# Designing a minibinder for a Devosia ATPase

The target was an ATPase from Devosia, possibly a single domain of it.

Target sequence: MTSLSDRHSTFTVERILPGRPTHAWRFWADPALKQAWSGCHPDWTMLEEVHDFHTGGRDFSRMRDTEGAIHSMDMRYLDLLQPQRILYAYTMHLDATPLSASLVTIDLTPKSDATSMVYTEQLTMLAGDTAQRRAGTGDGFDRLVLEMERALAVLQ

Starting binder sequence: MKRFSKFSEEKKEKIRELLSEQYFYSQYAAYVKNPKGKEKAMKKIREIKKELLKFLETLSPEEMEAFSFFIPEDLLEEVAKRR

Here is the predicted structure of the unmutated complex.
């Protein structure tokens, strides 16, 4: 039995991203670039999508998986300091069930011709697997690194 | 940049497919309610990791050096152990 205090945690994911912070920033700001690394399985159906990347703006997605379950992510950007910091809060639901609420800080710091990214998530996990949430977040950033490398190769 | 330009299009696409599949199943495993569904997702994640390691073993030393810049760090550690 997990105590109520175990619902709250903080985790950090760090990566060296190819390209400078201005290049990395595009992968949150441009809807197509963000979709390339953070998008859902192509067999899922996107029912609703909003991408409004500015301070006070909203990112929202509602998707139906292949078994009919509805996944929702509702995200509010609290402060954007281009190109070095993204601060947002977000919630996740599966059907009518709330899964989590989080505050996220992403710091993008120049490191030679690359970017040191530090992603920090402070969350309340109401349902689901916290260890898998961290693993999935890391896996998403592995996709980000690859998509950023692909974009750089096209430019040169 | 020496990194991505050293790979054939086939190899670039293969790694992209494997990382995408890993991400999809990891996200699903975090939230699936059904324990049997979660077990199947975790098994798939392990299978994908094995395929990724096999793919990396097909790389020349030059390709592996270039891939190290965008391969997950824990996976790189496993490859280093096998070499």
């Amino acid at each position: 039995m997990t105590s109520l205090s175990d619902r709250h945690s903080t985790f950090t994911v760090e990566r060296i991203l190819p390209g400078r912070p201005t290049h990395a920033w595009r992968f949150w700001a441009d809807p197509a670039l963000k979709q390339a690394w953070s998008g859902c399985h192509p067999d899922w159906t996107m029912l609703e999508e909003v991408h409004d990347f500015h301070t006070g703006g909203r990112d929202f997605s509602r998707m139906r998986d292949t078994e009919g379950a509805i996944h929702s992510m509702d995200m509010r950007y609290l402060d954007l300091l281009q190109p070095q910091r993204i601060l947002y809060a977000y919630t996740m639901h599966l059907d009518a069930t709330p899964l989590s609420a989080s505050l996220v800080t992403i710091d993008l710091t120049p490191k030679s011709d690359a970017t040191s990214m530090v992603y920090t998530e402070q969350l309340t996990m109401l349902a689901g697997d916290t260890a898998q949430r961290r693993a999935g977040t890391g896996d998403g950033f592995d996709r980000l690194v690859l998509e950023m490398e692909r974009a750089l190769a096209v430019l040169q | 940049m020496k990194r991505f330009s050293k790979f054939s299009e086939e190899k670039k696409e293969k790694i992209r497919e494997l990382l995408s599949e890993q991400y999809f199943y990891s996200q699903y495993a975090a939230y699936v309610k059904n324990p049997k569904g979660k077990e199947k997702a975790m098994k798939k994640i392990r299978e994908i990791k094995k395929e990724l390691l096999k793919f990396l073993e097909t790389l020349s030393p030059e390709e592996m050096e270039a891939f190290s810049f965008f391969i997950p760090e824990d996976l790189l550690e496993e490859v280093a152990k096998r070499r």

All structures and binding outcomes here were computed, not measured.

## Trial 1: Tyr23Val and Met42His

The Tyr23Val, Met42His variant was predicted to bind far worse than the starting design, which remained the incumbent. In the binder's first helix, Tyr23 had hydrogen-bonded to the backbone of target Ser38 and lain against Asp139, Gly140 and Arg143. Met42, in the second helix, had touched target Gln132. Valine lacks tyrosine's reach and hydroxyl, but the variant could not be placed reliably, so the cause stayed uncertain.

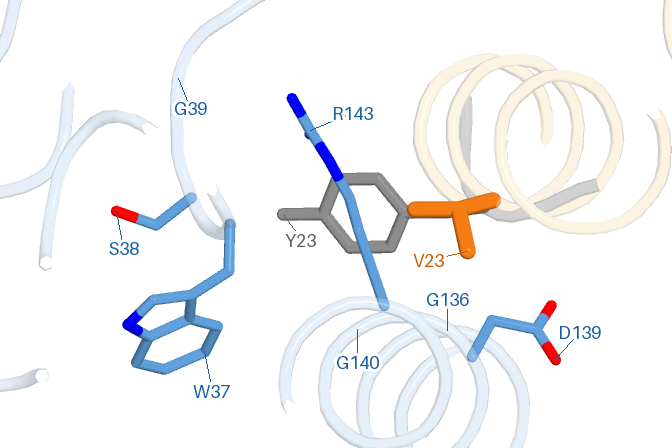
Tyr23Val near target Ser38, Asp139 and Arg143, with the old side chain gray, the new one orange and target residues blue. Here and below, any dashes link polar atoms that lie close in one sampled model; a bond that most other predictions lack is treated as absent in the text.

## Trial 2: Phe4Leu and Ser26Leu

With Phe4Leu and Ser26Leu, binding was expected to be much poorer. Binder Phe4, in the N-terminal loop, had rested on target Leu146, Glu149 and Arg150, while Ser26 had hydrogen-bonded to target Asp139. Leucine cannot supply that bond, though again no dependable pose emerged.

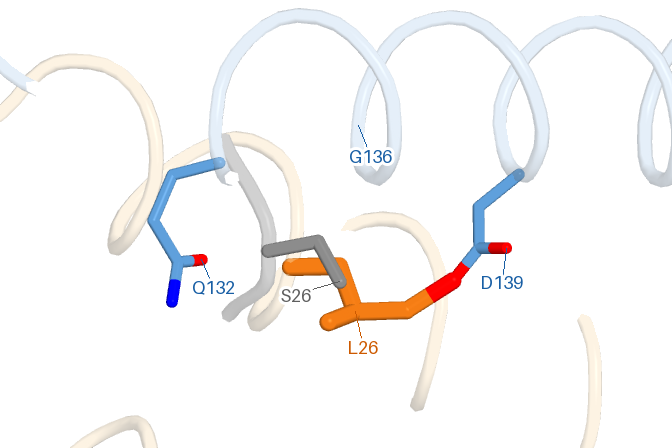
Ser26Leu beside target Gln132, Gly136 and Asp139.

## Trial 3: Gln22Lys and Lys33Leu

Gln22Lys with Lys33Leu strengthened predicted binding, and this variant became the incumbent. Binder Gln22 had simply touched target Asp139, whereas lysine added a salt bridge. In the loop after the first helix, Leu33 gave up lysine's hydrogen bond to target Thr97, kept Leu94 and gained Leu99 and Ala127. Pairing opposite charges and matching nonpolar surfaces could each have helped.

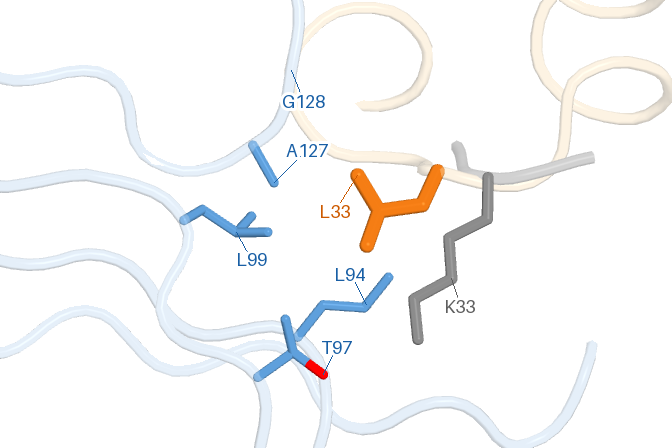
Lys33Leu among target Leu94, Thr97, Leu99 and Ala127.

## Trial 4: Phe24Trp and Ile71Met

The Phe24Trp, Ile71Met variant outperformed the incumbent in modelled binding and replaced it. Binder Trp24 lost phenylalanine's contact with target Arg143 but stayed against the Cys40, His41 and Pro42 loop, adding a hydrogen bond to the Gly39 backbone. Binder loop position 71 made no lasting target contact with either side chain. Tryptophan's ring NH therefore seemed the likelier source of the gain, although it was not tested alone.

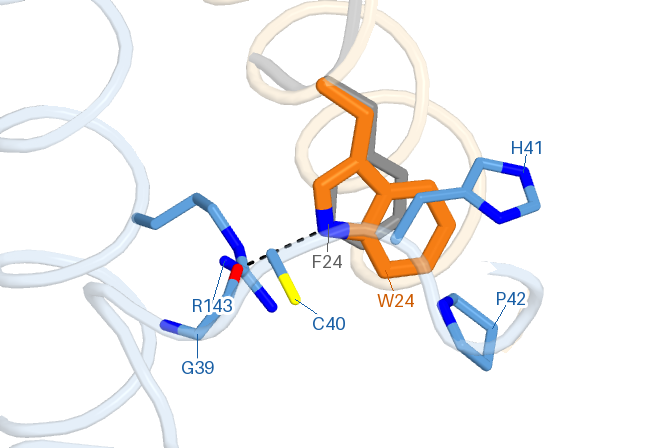
Phe24Trp against the target loop from Gly39 to Pro42.

## Trial 5: Tyr23Ala and Phe70Leu

When Tyr23Ala and Phe70Leu were tried, computed binding dropped. Binder Ala23 still touched target Asp139 and Arg143 but lost Ser38 and Gly140. Leu70, in the third helix, kept phenylalanine's contacts with target Val145, Leu146 and Glu149. The missing tyrosine was the more visible loss, consistent with Trial 1.

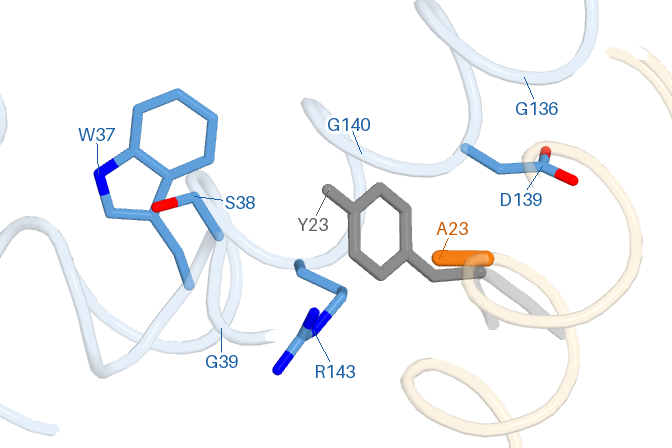
Tyr23Ala near target Ser38, Asp139, Gly140 and Arg143.

## Trial 6: Phe4Ser and Phe69Asn

Under Phe4Ser and Phe69Asn, predicted affinity moved downward. Binder position 69 only grazed the target before and after, but the small, polar Ser4 left the surface around target Leu146. The salt bridge from binder Arg3 to target Glu149 also vanished, as did binder Ile15's contact with Leu146. Phe4 may thus have steadied this whole region.

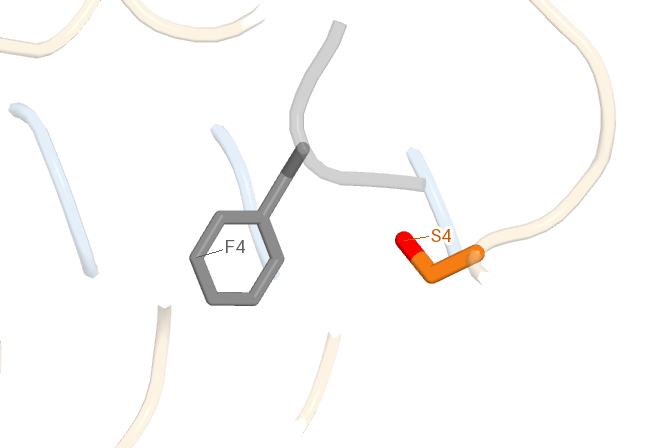
Phe4Ser, with the old binder overlaid on the new pose and no target residue near enough to draw.

## Trial 7: Ser20Ala and Tyr31Val

The Ser20Ala, Tyr31Val variant was predicted to bind about as well as the incumbent and was not adopted. Binder Ala20 lost serine's hydrogen bond to target Arg143. Val31 kept target Leu99 but lost Met92 and the hydrogen bond to Arg133. Possibly in compensation, binder Ala30 met Arg133 and formed a backbone hydrogen bond with target Asp129.

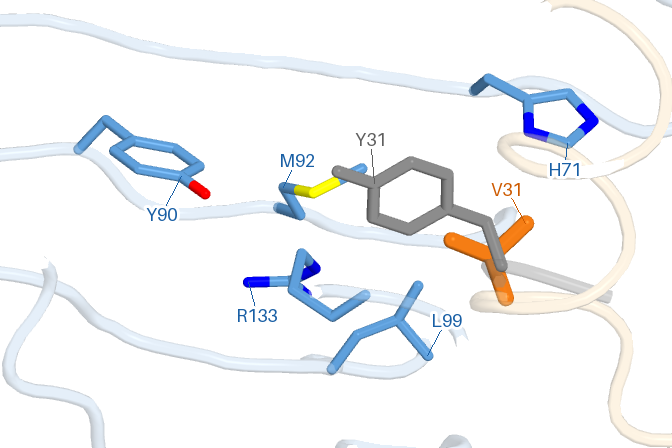
Tyr31Val near target Met92, Leu99 and Arg133.

## Trial 8: Arg3Leu and Ala29Asp

With Arg3Leu and Ala29Asp, binding was expected to be poorer. Binder Leu3 still touched target Glu149 but could not form a salt bridge. The pose shifted, and position 29 moved from target Gln132 to Met92, an unpromising nonpolar partner for aspartate. Either mutation could have been responsible.

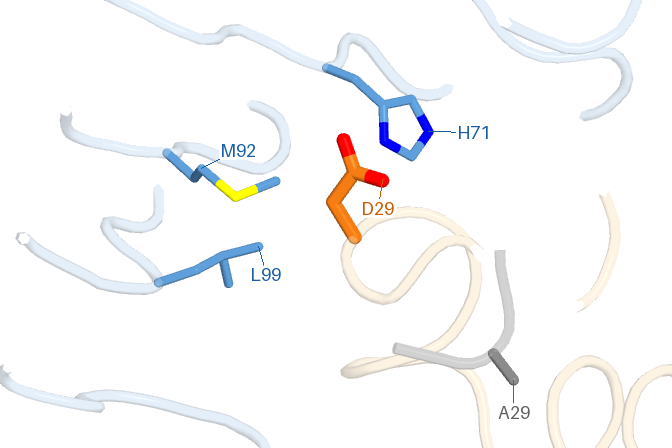
Ala29Asp near target His71, Met92 and Leu99, with the old binder overlaid on the new pose.

## Trial 9: Ile15Pro and Lys22Met

Ile15Pro with Lys22Met greatly weakened predicted binding. Binder Met22 remained against target Asp139 without the salt bridge. Pro15 lost target Leu146, and so did binder Leu19, one turn along. Proline lacks the backbone NH that a helix relies on, so local distortion may have compounded the lost charge.

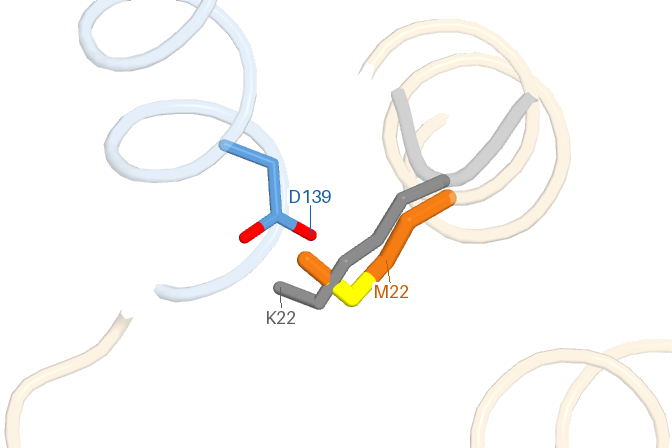
Lys22Met beside target Asp139.

## Trial 10: Phe4Leu and Tyr31Val

The Phe4Leu, Tyr31Val variant roughly matched the incumbent in modelled binding, without displacing it. Binder Leu4 preserved phenylalanine's contacts with target Leu146, Glu149 and Arg150, and Val31 behaved as in Trial 7. Position 4 apparently needed nonpolar bulk more than an aromatic ring. That made Ser26Leu the stronger suspect in Trial 2, albeit in an earlier design.

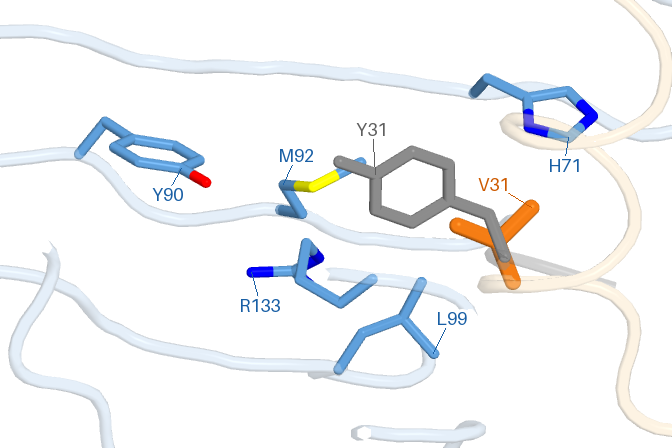
Tyr31Val with target His71, Tyr90, Met92, Leu99 and Arg133.

## Trial 11: Trp24Tyr and Phe70Trp

On trying Trp24Tyr and Phe70Trp, computed binding fell. Binder Tyr24 covered the same target loop and touched Arg143, but lacked the hydrogen bond to Gly39. The larger Trp70 reached no new partners. This supported the idea that tryptophan placed its donor particularly well at position 24, though a poorer fit at 70 remained possible.

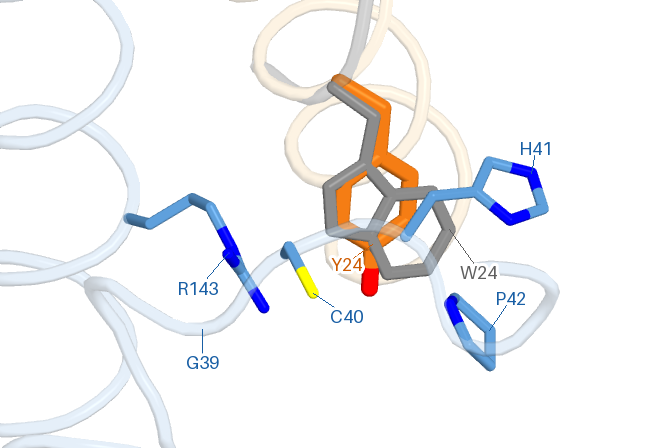
Trp24Tyr beside target Gly39, Cys40, His41, Pro42 and Arg143.

## Trial 12: Arg16Trp and Leu33Phe

Under Arg16Trp and Leu33Phe, predicted affinity fell steeply. Binder Trp16 lay against target Arg143, Leu146, Glu147 and Arg150, removing a like-charge pairing with Arg150 but also the salt bridge to Glu147. Phe33 kept leucine's partners, while binder Tyr31 lost target Leu99. The lost salt bridge, crowding by the larger rings, or both may have mattered.

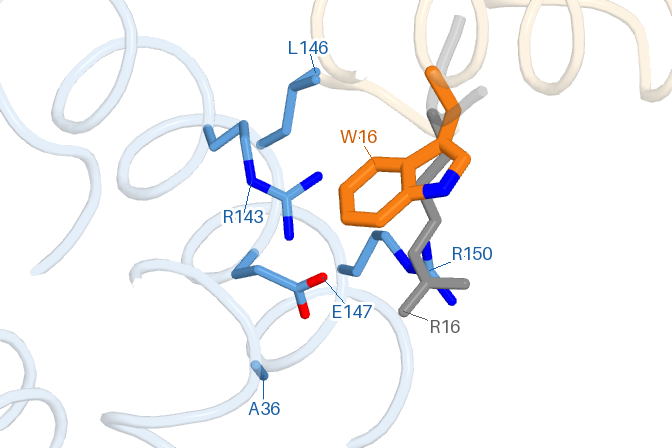
Arg16Trp near target Arg143, Leu146, Glu147 and Arg150.

## Trial 13: Tyr23Gln and Trp24Met

The Tyr23Gln, Trp24Met variant was predicted to bind far worse. The binder's hydrogen bonds to the backbone of target Ser38 and Gly39 both disappeared, although Met24 still lay against the loop. Gln23 hydrogen-bonded to target Arg143, while binder Ser20 ceased to. Flexible side chains seemed poor substitutes for rigid rings that hold donors in position.

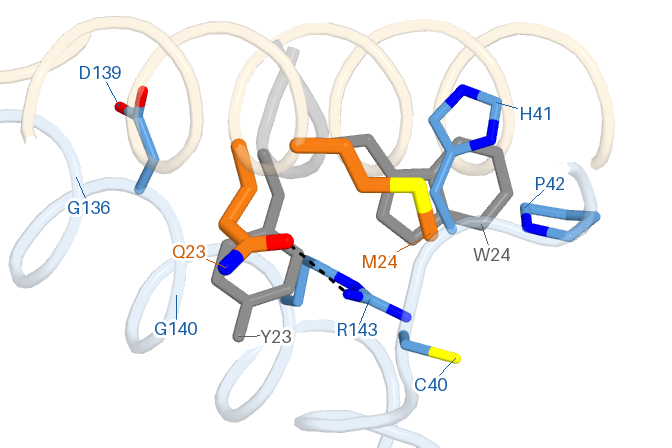
Tyr23Gln and Trp24Met near target Cys40, His41, Pro42, Asp139 and Arg143.

## Trial 14: Leu33Thr and Phe70Gln

With Leu33Thr and Phe70Gln, binding was expected to be weaker. Binder Thr33 only brushed target Leu94, Leu99 and Ala127, and Gln70 kept Val145 but lost Leu146 and Glu149. Both mutations put smaller, more polar groups against largely nonpolar patches, probably burying less of that surface.

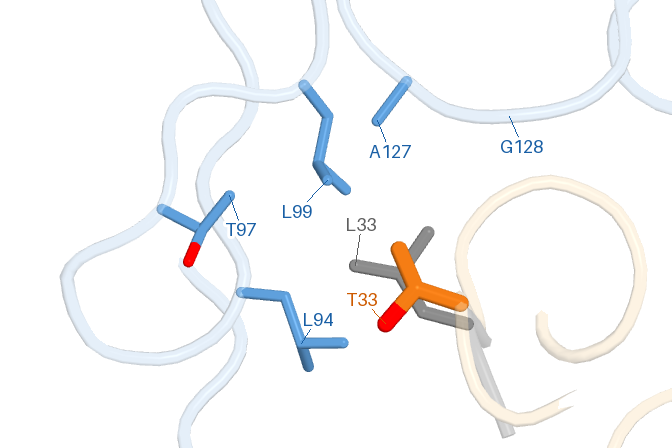
Leu33Thr near target Leu94, Leu99 and Ala127.

## Trial 15: Phe70Leu and Pro72Glu

Phe70Leu with Pro72Glu weakened predicted binding. This time binder Leu70 reached only target Val145. In the adjoining loop, Pro72 had rested on target Asp142, whereas glutamate lost that contact and brought a negative charge near Asp139. Repulsion and thinner packing were both plausible causes.

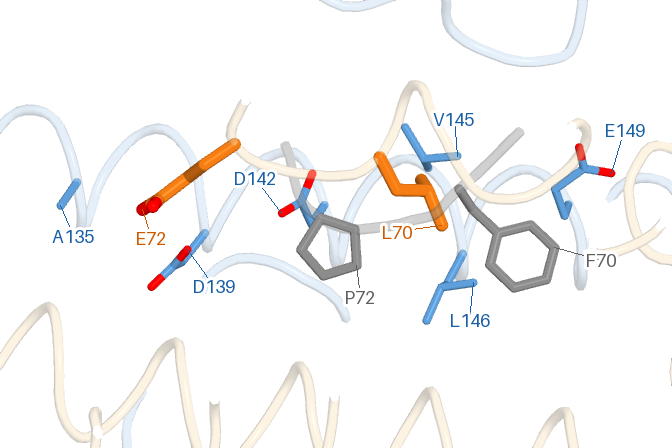
Phe70Leu and Pro72Glu near target Asp139, Asp142, Val145, Leu146 and Glu149.

## Trial 16: Arg3Gly and Phe4Leu

The Arg3Gly, Phe4Leu variant underperformed the incumbent in modelled binding. Binder Leu4 again kept its partners, but Gly3 lost the salt bridge to target Glu149. Since Phe4Leu had been tolerated in Trial 10, losing arginine was the likelier cause, in agreement with Trial 8.

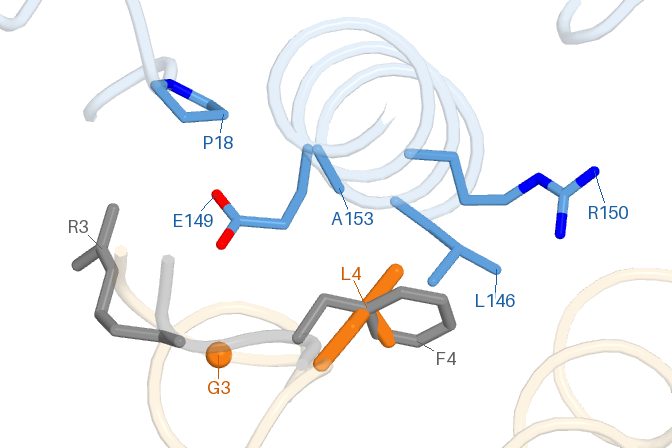
Arg3Gly and Phe4Leu near target Leu146, Glu149 and Arg150.

## What the target wants from a binder

The best design came from Trial 4 and carried Gln22Lys, Phe24Trp, Lys33Leu and Ile71Met. It had a confidently modelled interface and was predicted to bind far better than the starting design.

Final binder sequence: MKRFSKFSEEKKEKIRELLSEKYWYSQYAAYVLNPKGKEKAMKKIREIKKELLKFLETLSPEEMEAFSFFMPEDLLEEVAKRR

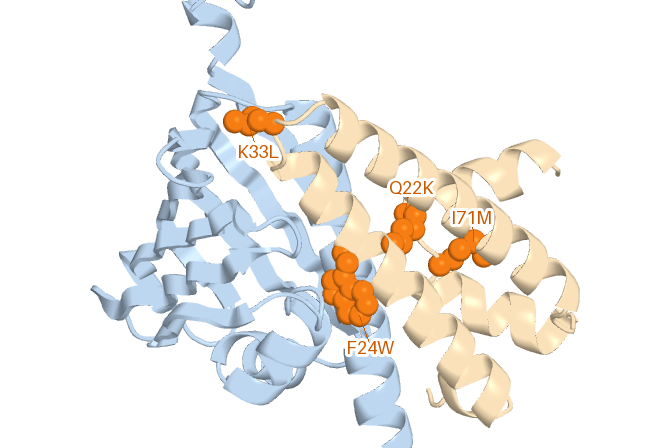
The final complex, with the target pale blue, the binder pale orange and side chains that differ from the start as orange spheres.

Because mutations came in pairs, individual preferences remain inferences. The predictions favored aromatic hydrogen-bond donors, binder Tyr23 and Trp24, facing the backbone of target Ser38 and Gly39. They favored positive charges at binder positions 3, 16 and 22, opposite target Glu149, Glu147 and Asp139, and the small, polar Ser26 beside Asp139.

Nonpolar packing was favored at binder Leu33, against target Leu94 and Leu99, and around target Leu146, covered by binder Phe4, Ile15, Leu19 and Phe70. Leucine could apparently serve at position 4, and alanine at 20 and valine at 31 were tolerated.

The predictions argued against removing those donors or charges, putting small or polar residues on the nonpolar patches, placing proline within the first helix, and introducing acids at binder positions 29 or 72. Larger rings at 16, 33 and 70 appeared only in variants with weaker predicted binding.